Interviewer: The target is small ribosomal subunit protein bS6, from bacteria: MIYTEYETIYILKPEVPEDIVRTLNEKVDGIIGRYEGHILIRDDWGKRKLAYPIQKNSKGHYLYVNYLGPSDLVLEVERNLRIEENLLRFLTVKLSEDVDVETKQQEAKERIARKAQAAAERESDDDYDDDLDDMDMDDDG

The starting binder is this minibinder: QPDFAELIANIDELDIEELAAILIDFMVFPPRRKIAEEADDEKREIILELLDKLEEVLSKRGISLESISWYDREDDVDNFVEAFESLKEALKQ

Designer: Every structure and binding outcome here is a computed prediction, with nothing measured.

Interviewer: What do D to N at position 15, E to P at 18 and E to Q at 74 do to predicted binding?

Designer: They weaken it greatly. Binder Q74 keeps its hydrogen bond to target Q55's backbone, but binder E17 loses its salt bridge to target K115, and binder P30 leaves target Y52. Proline may distort helix 2, which carries E17.

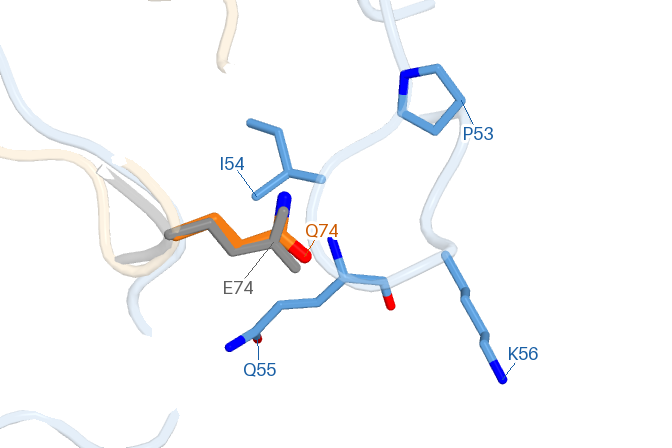
E to Q at 74 beside target I54 and Q55, with the old side chain gray, the new one orange and target residues blue. Throughout, dashed lines are the polar contacts of just the one model drawn; some don't hold up in repeat predictions, and the text doesn't count them.

Interviewer: Should Q to H at 1, I to M at 22 and E to S at 74 go into affinity maturation?

Designer: They're optional; predicted binding seems unaffected, so the parent stays. Positions 1 and 22 make no lasting contact. Serine at 74 gives up target Q55 and only grazes I54, suggesting those loop contacts are dispensable.

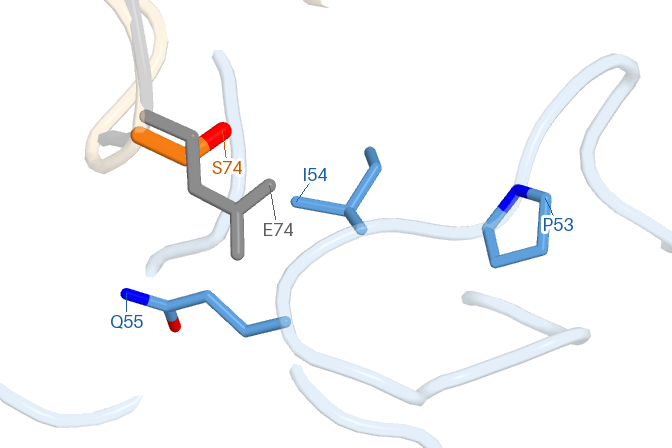
E to S at 74, with target I54 and Q55.

Interviewer: With L to N at 7, L to F at 23 and I to M at 63, is binding predicted to be tighter?

Designer: No, far weaker. Binder F23 scarcely reaches target L91, which leucine packs against, and binder M63 shifts from target V93 to L95. Position 7 makes no steady target contact, but a polar residue could destabilize helix 1.

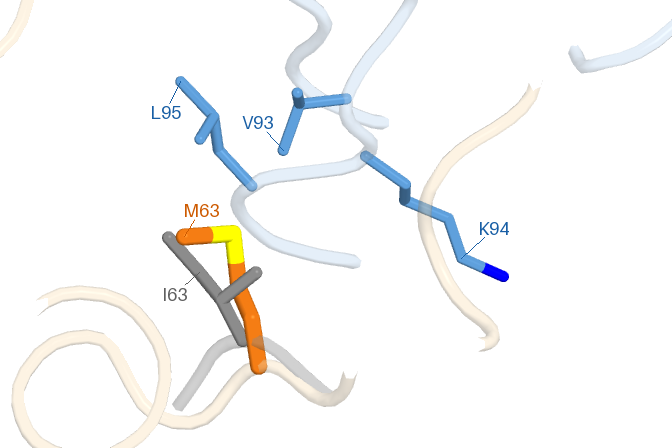
I to M at 63, with target V93, K94 and L95.

Interviewer: What happens if we go with Q to R at 1, D to H at 3 and Y to M at 71?

Designer: Predicted binding is roughly unchanged. Binder M71 keeps tyrosine's packing against target R82, L87 and F90 and its backbone hydrogen bond with F90, so the ring appears unnecessary. The other two make little or no contact.

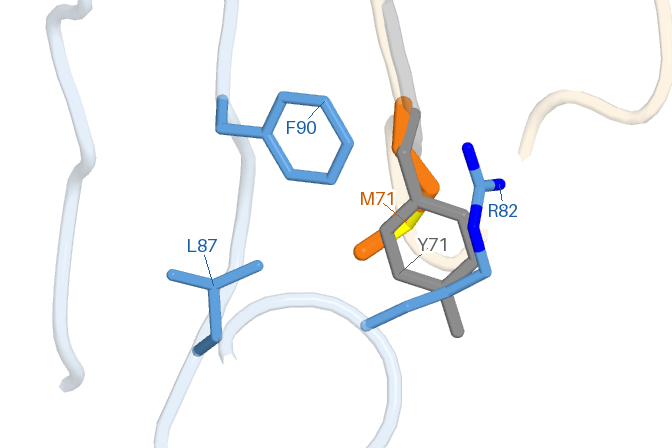
Y to M at 71, with target R82, L87 and F90.

Interviewer: Do F to G at 29, Y to H at 71 and N to D at 79 strengthen or weaken the modelled complex?

Designer: They strengthen it, making this candidate the parent. Binder H71 loses target L87 but keeps R82 and F90. Neither 29 nor 79 contacts the target steadily, yet packing shifts: binder F26 gains target A51 and binder P31 gains target R89, while V28 and P30 lose contacts. Glycine may let its loop settle differently, though no replacement is isolated.

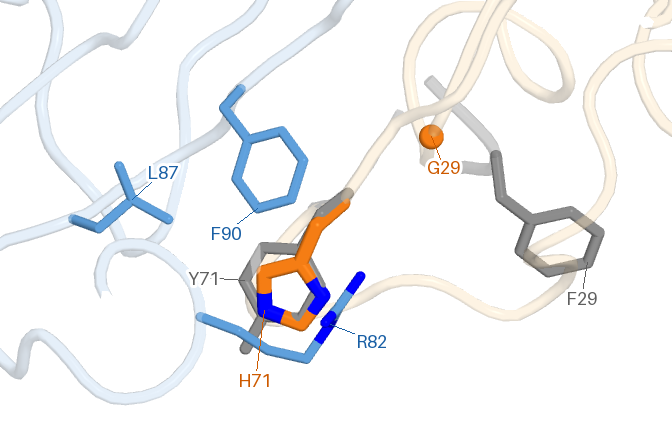
Y to H at 71 and F to G at 29, with target R82, L87 and F90.

Interviewer: What do Q to N at 1, E to D at 17 and A to V at 21 do?

Designer: Predicted binding holds steady, and the parent stays. The shorter acid at 17 keeps its salt bridge to target K115 and loses R111, which binder D15 picks up, perhaps compensating. Valine rests on target W45, as alanine does.

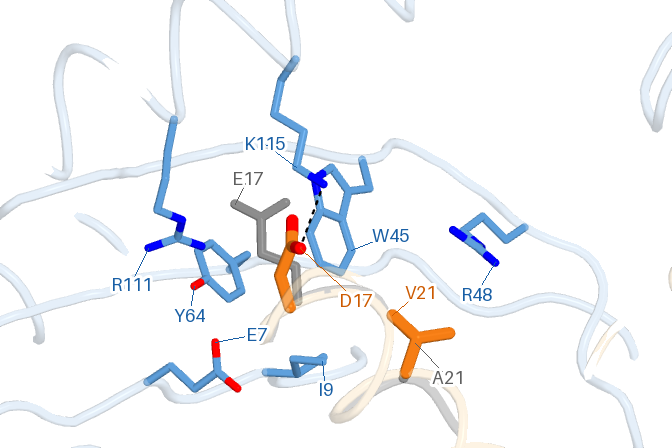
E to D at 17 and A to V at 21, with target W45, R111 and K115.

Interviewer: Should I to N at 16, F to L at 26 and I to E at 68 go forward?

Designer: No; they seem to undermine predicted binding severely, leaving no reliable placement on the target. In the parent, binder I16 lies against target E7, L95 and R111, F26 against target A51, and I68 against target L91 and V93. Polar side chains probably suit those largely greasy contacts poorly.

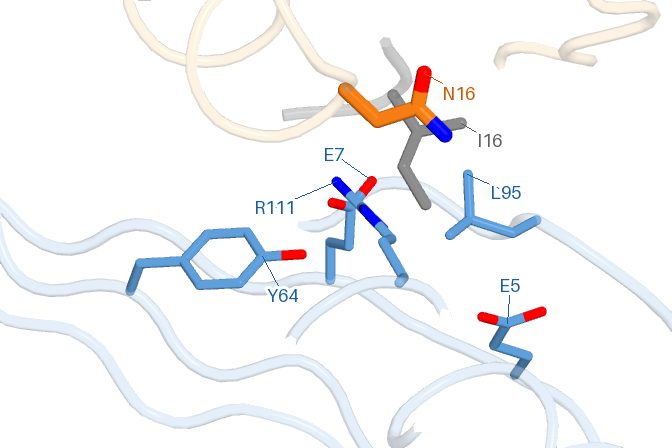
I to N at 16, with target E7, L95 and R111.

Interviewer: Does the candidate with D to S at 15, K to I at 34 and R to P at 73 bind more tightly?

Designer: No, predicted binding is essentially unchanged. Isoleucine at 34 rests on target Y52 as lysine does. Proline at 73, lacking an amide hydrogen, loses the backbone bond to target L88, with no evident net cost here.

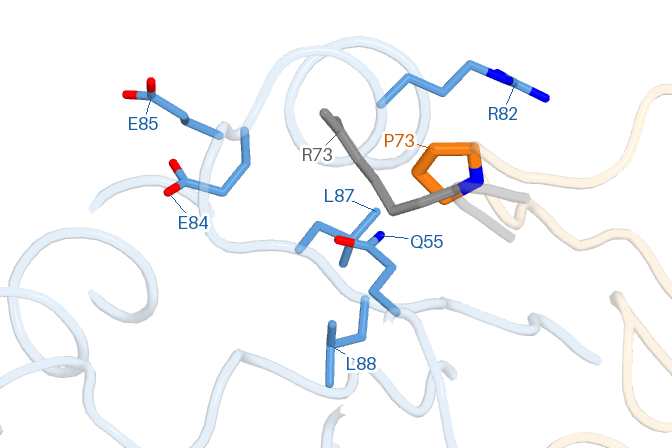
R to P at 73, with target Q55, L87 and L88.

Interviewer: What happens with I to V at 24, I to E at 68 and R to L at 73?

Designer: Predicted binding gets much weaker, with no convincing complex. The parent's I24 nestles among target I9, I11, R89, F90 and L91, a site valine may underfill. Glutamate at 68 also recurs, putting charge where target L91 and V93 would sit, so the blame is unclear.

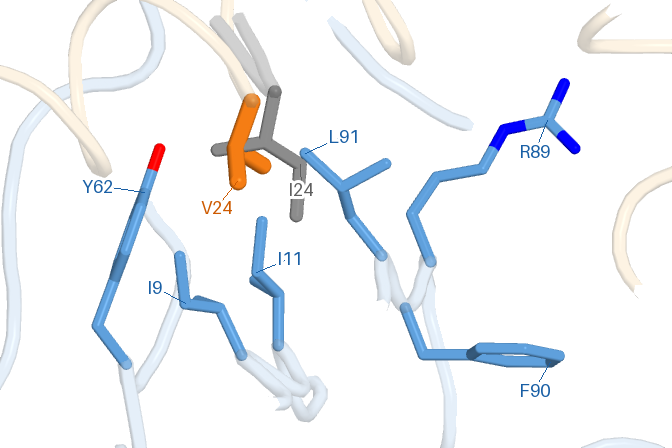
I to V at 24, with target I9, I11, F90 and L91.

Interviewer: Do I to Q at 24, E to M at 38 and I to W at 63 strengthen or weaken the complex?

Designer: They weaken it sharply in the prediction, and the binder's placement is uncertain. Glutamine would bring a polar amide into I24's hydrophobic site, and tryptophan may crowd target V93 and L95. Binder E38 only brushes target Y52 in the parent.

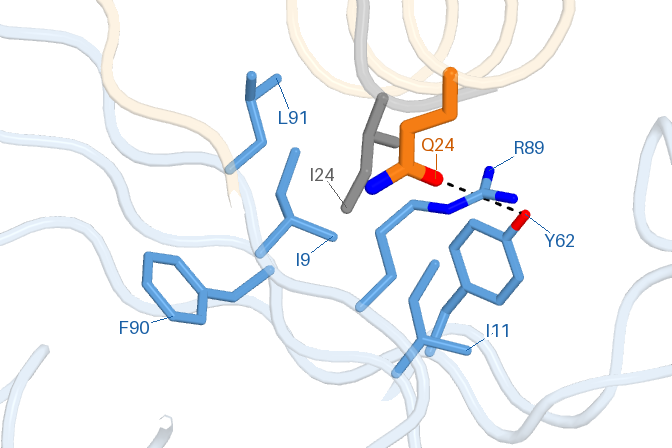
I to Q at 24, with target I9, I11, F90 and L91.

Interviewer: What do A to L at 21, S to D at 67 and D to K at 75 do to predicted binding?

Designer: They strengthen it, and this becomes the parent. Binder L21 reaches target Y62 as well as W45. Binder D67 keeps the backbone bond with target K94 and adds a salt bridge to it. Both plausibly help, whereas binder K75 sits near target R82, a like charge.

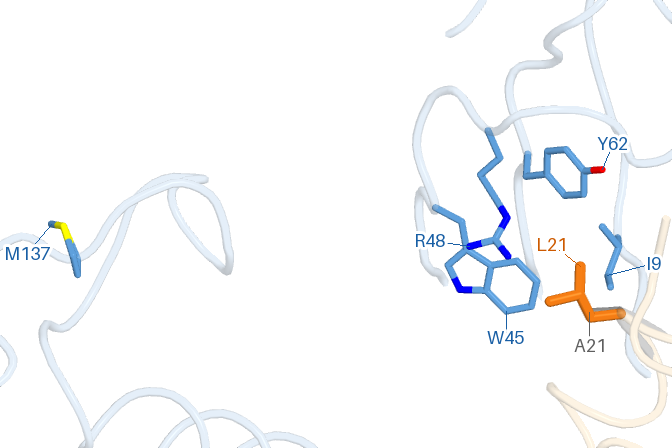
A to L at 21, with target W45 and Y62.

Interviewer: Should Q to S at 1, A to S at 20 and E to A at 82 go into maturation?

Designer: No; they seem to undermine predicted binding. Serine at 20 trades packing on target I9 for a hydrogen bond to target E7, while binder I16 loses E7 and binder L23 loses target L91. The polar bond may not repay that packing. The other two positions have little or no contact.

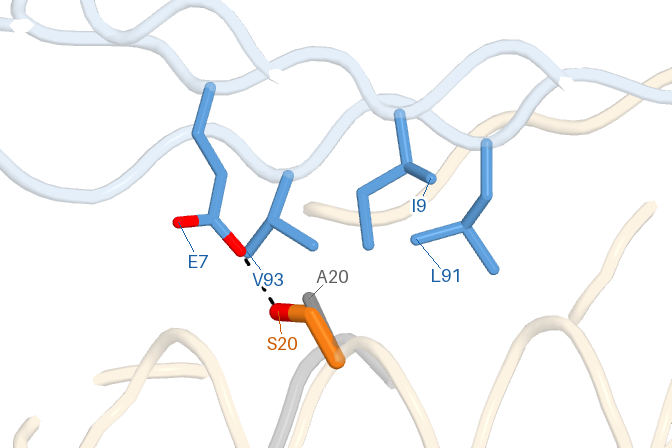
A to S at 20, with target E7 and I9.

Interviewer: Is binding tighter with Q to S at 1, P to V at 2 and I to M at 16?

Designer: No, it's predicted to be weaker. Binder M16 keeps target L95 but loses E7, so isoleucine's branched shape may fit better. Positions 1 and 2 stop brushing target Y52, and binder K34 leaves it too.

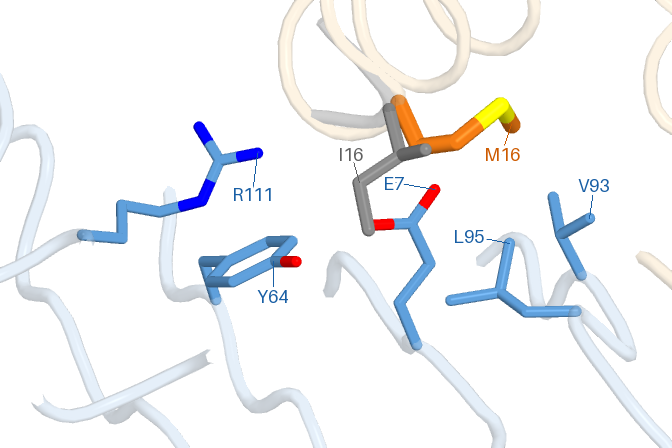
I to M at 16, with target E7 and L95.

Interviewer: What if we go with A to S at 20, R to P at 73 and D to G at 76?

Designer: Predicted binding gets weaker. Serine again swaps target I9 for E7. Proline forfeits hydrogen bonds to target Q55, E85 and L88, and position 76 makes no stable contact. Proline was tolerated in an earlier parent, so I suspect serine, without proof.

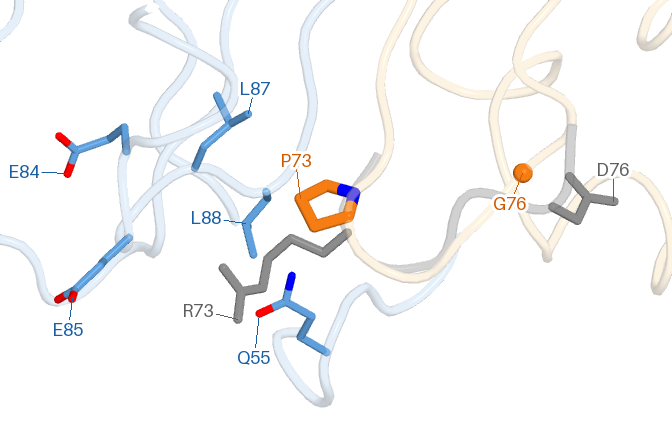
R to P at 73 and D to G at 76, with target Q55, E85 and L88.

Interviewer: Do F to V at 26, D to Y at 72 and E to D at 74 strengthen or weaken the modelled complex?

Designer: They weaken it. Valine at 26 no longer reaches target A51 and Y52, and tyrosine at 72 touches target R89 but cannot keep the salt bridge. Binder D74's new hydrogen bond to target Q55 apparently doesn't compensate.

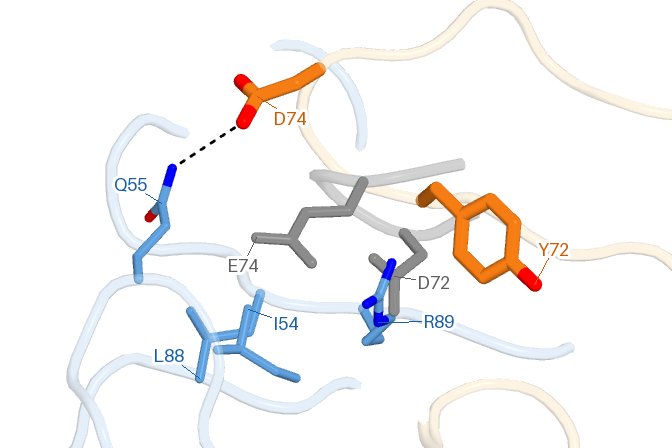
D to Y at 72 and E to D at 74, with target Q55 and R89.

Interviewer: What do E to Y at 17, L to F at 23 and R to N at 73 do?

Designer: They greatly weaken predicted binding. Binder Y17 touches target E7, abandoning W45, Y64 and the salt bridges to R111 and K115. Binder F23 misses target L91, and neighbouring I16 and A20 lose their packing, suggesting helix 2 is unseated. Binder N73 keeps its backbone bond with target L88.

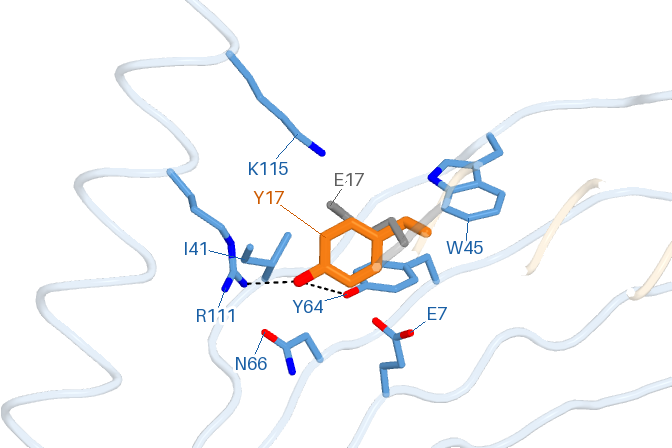
E to Y at 17, with target E7, W45, R111 and K115.

Interviewer: Should A to V at 20, L to M at 21 and H to F at 71 go forward?

Designer: No; they seem to reduce predicted binding. Each adds a target contact: V93, R48 and L87, respectively. However, binder E17 loses its salt bridge to target R111 and binder R73 loses its bond to target E85. Valine might crowd helix 2, but the contacts don't settle the cause.

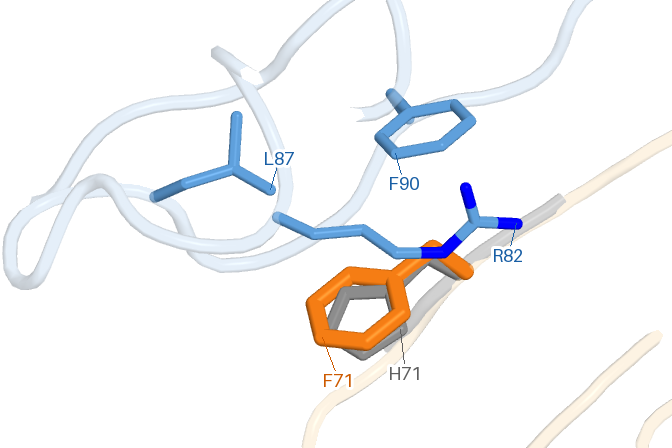
H to F at 71, with target R82, L87 and F90.

Interviewer: Which design is best overall?

Designer: The parent carrying L21, G29, D67, H71, K75 and D79, predicted to bind far better than the start: QPDFAELIANIDELDIEELALILIDFMVGPPRRKIAEEADDEKREIILELLDKLEEVLSKRGISLEDISWHDREKDVDDFVEAFESLKEALKQ

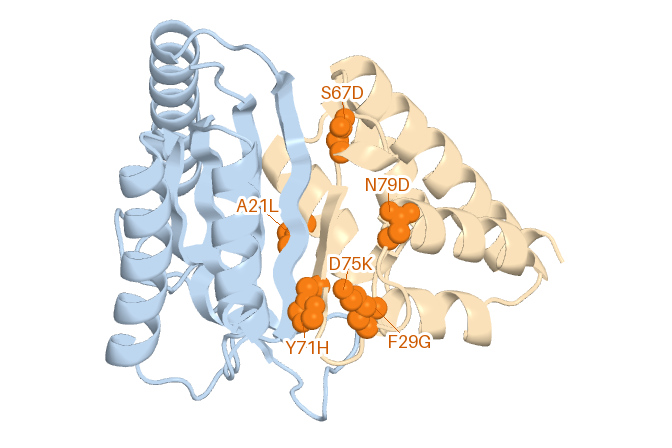
The final complex, target pale blue and binder pale orange, with side chains differing from the start as orange spheres.

Interviewer: What does this target want from a binder?

Designer: The predictions favor a hydrophobic helix face against the target's sheet: isoleucine at binder positions 16 and 24, alanine at 20, and leucine at 21 and 23, with F26 against target A51 and Y52. Alongside, binder residues 67 to 73 pair by backbone hydrogen bonds with the target's L88 to K94, while I63 and I68 cover target V93.

They also favor acids at binder 17, 67 and 72, facing target R111 and K115, K94, and R89, respectively. Positions 71 and 74 look more tolerant.

Since replacements come in groups, the cautions are inferences: avoid polar residues at 16, 20, 24 and 68, extra bulk at 23 and 63, proline within helix 2, and losing the charge at 17 or 72.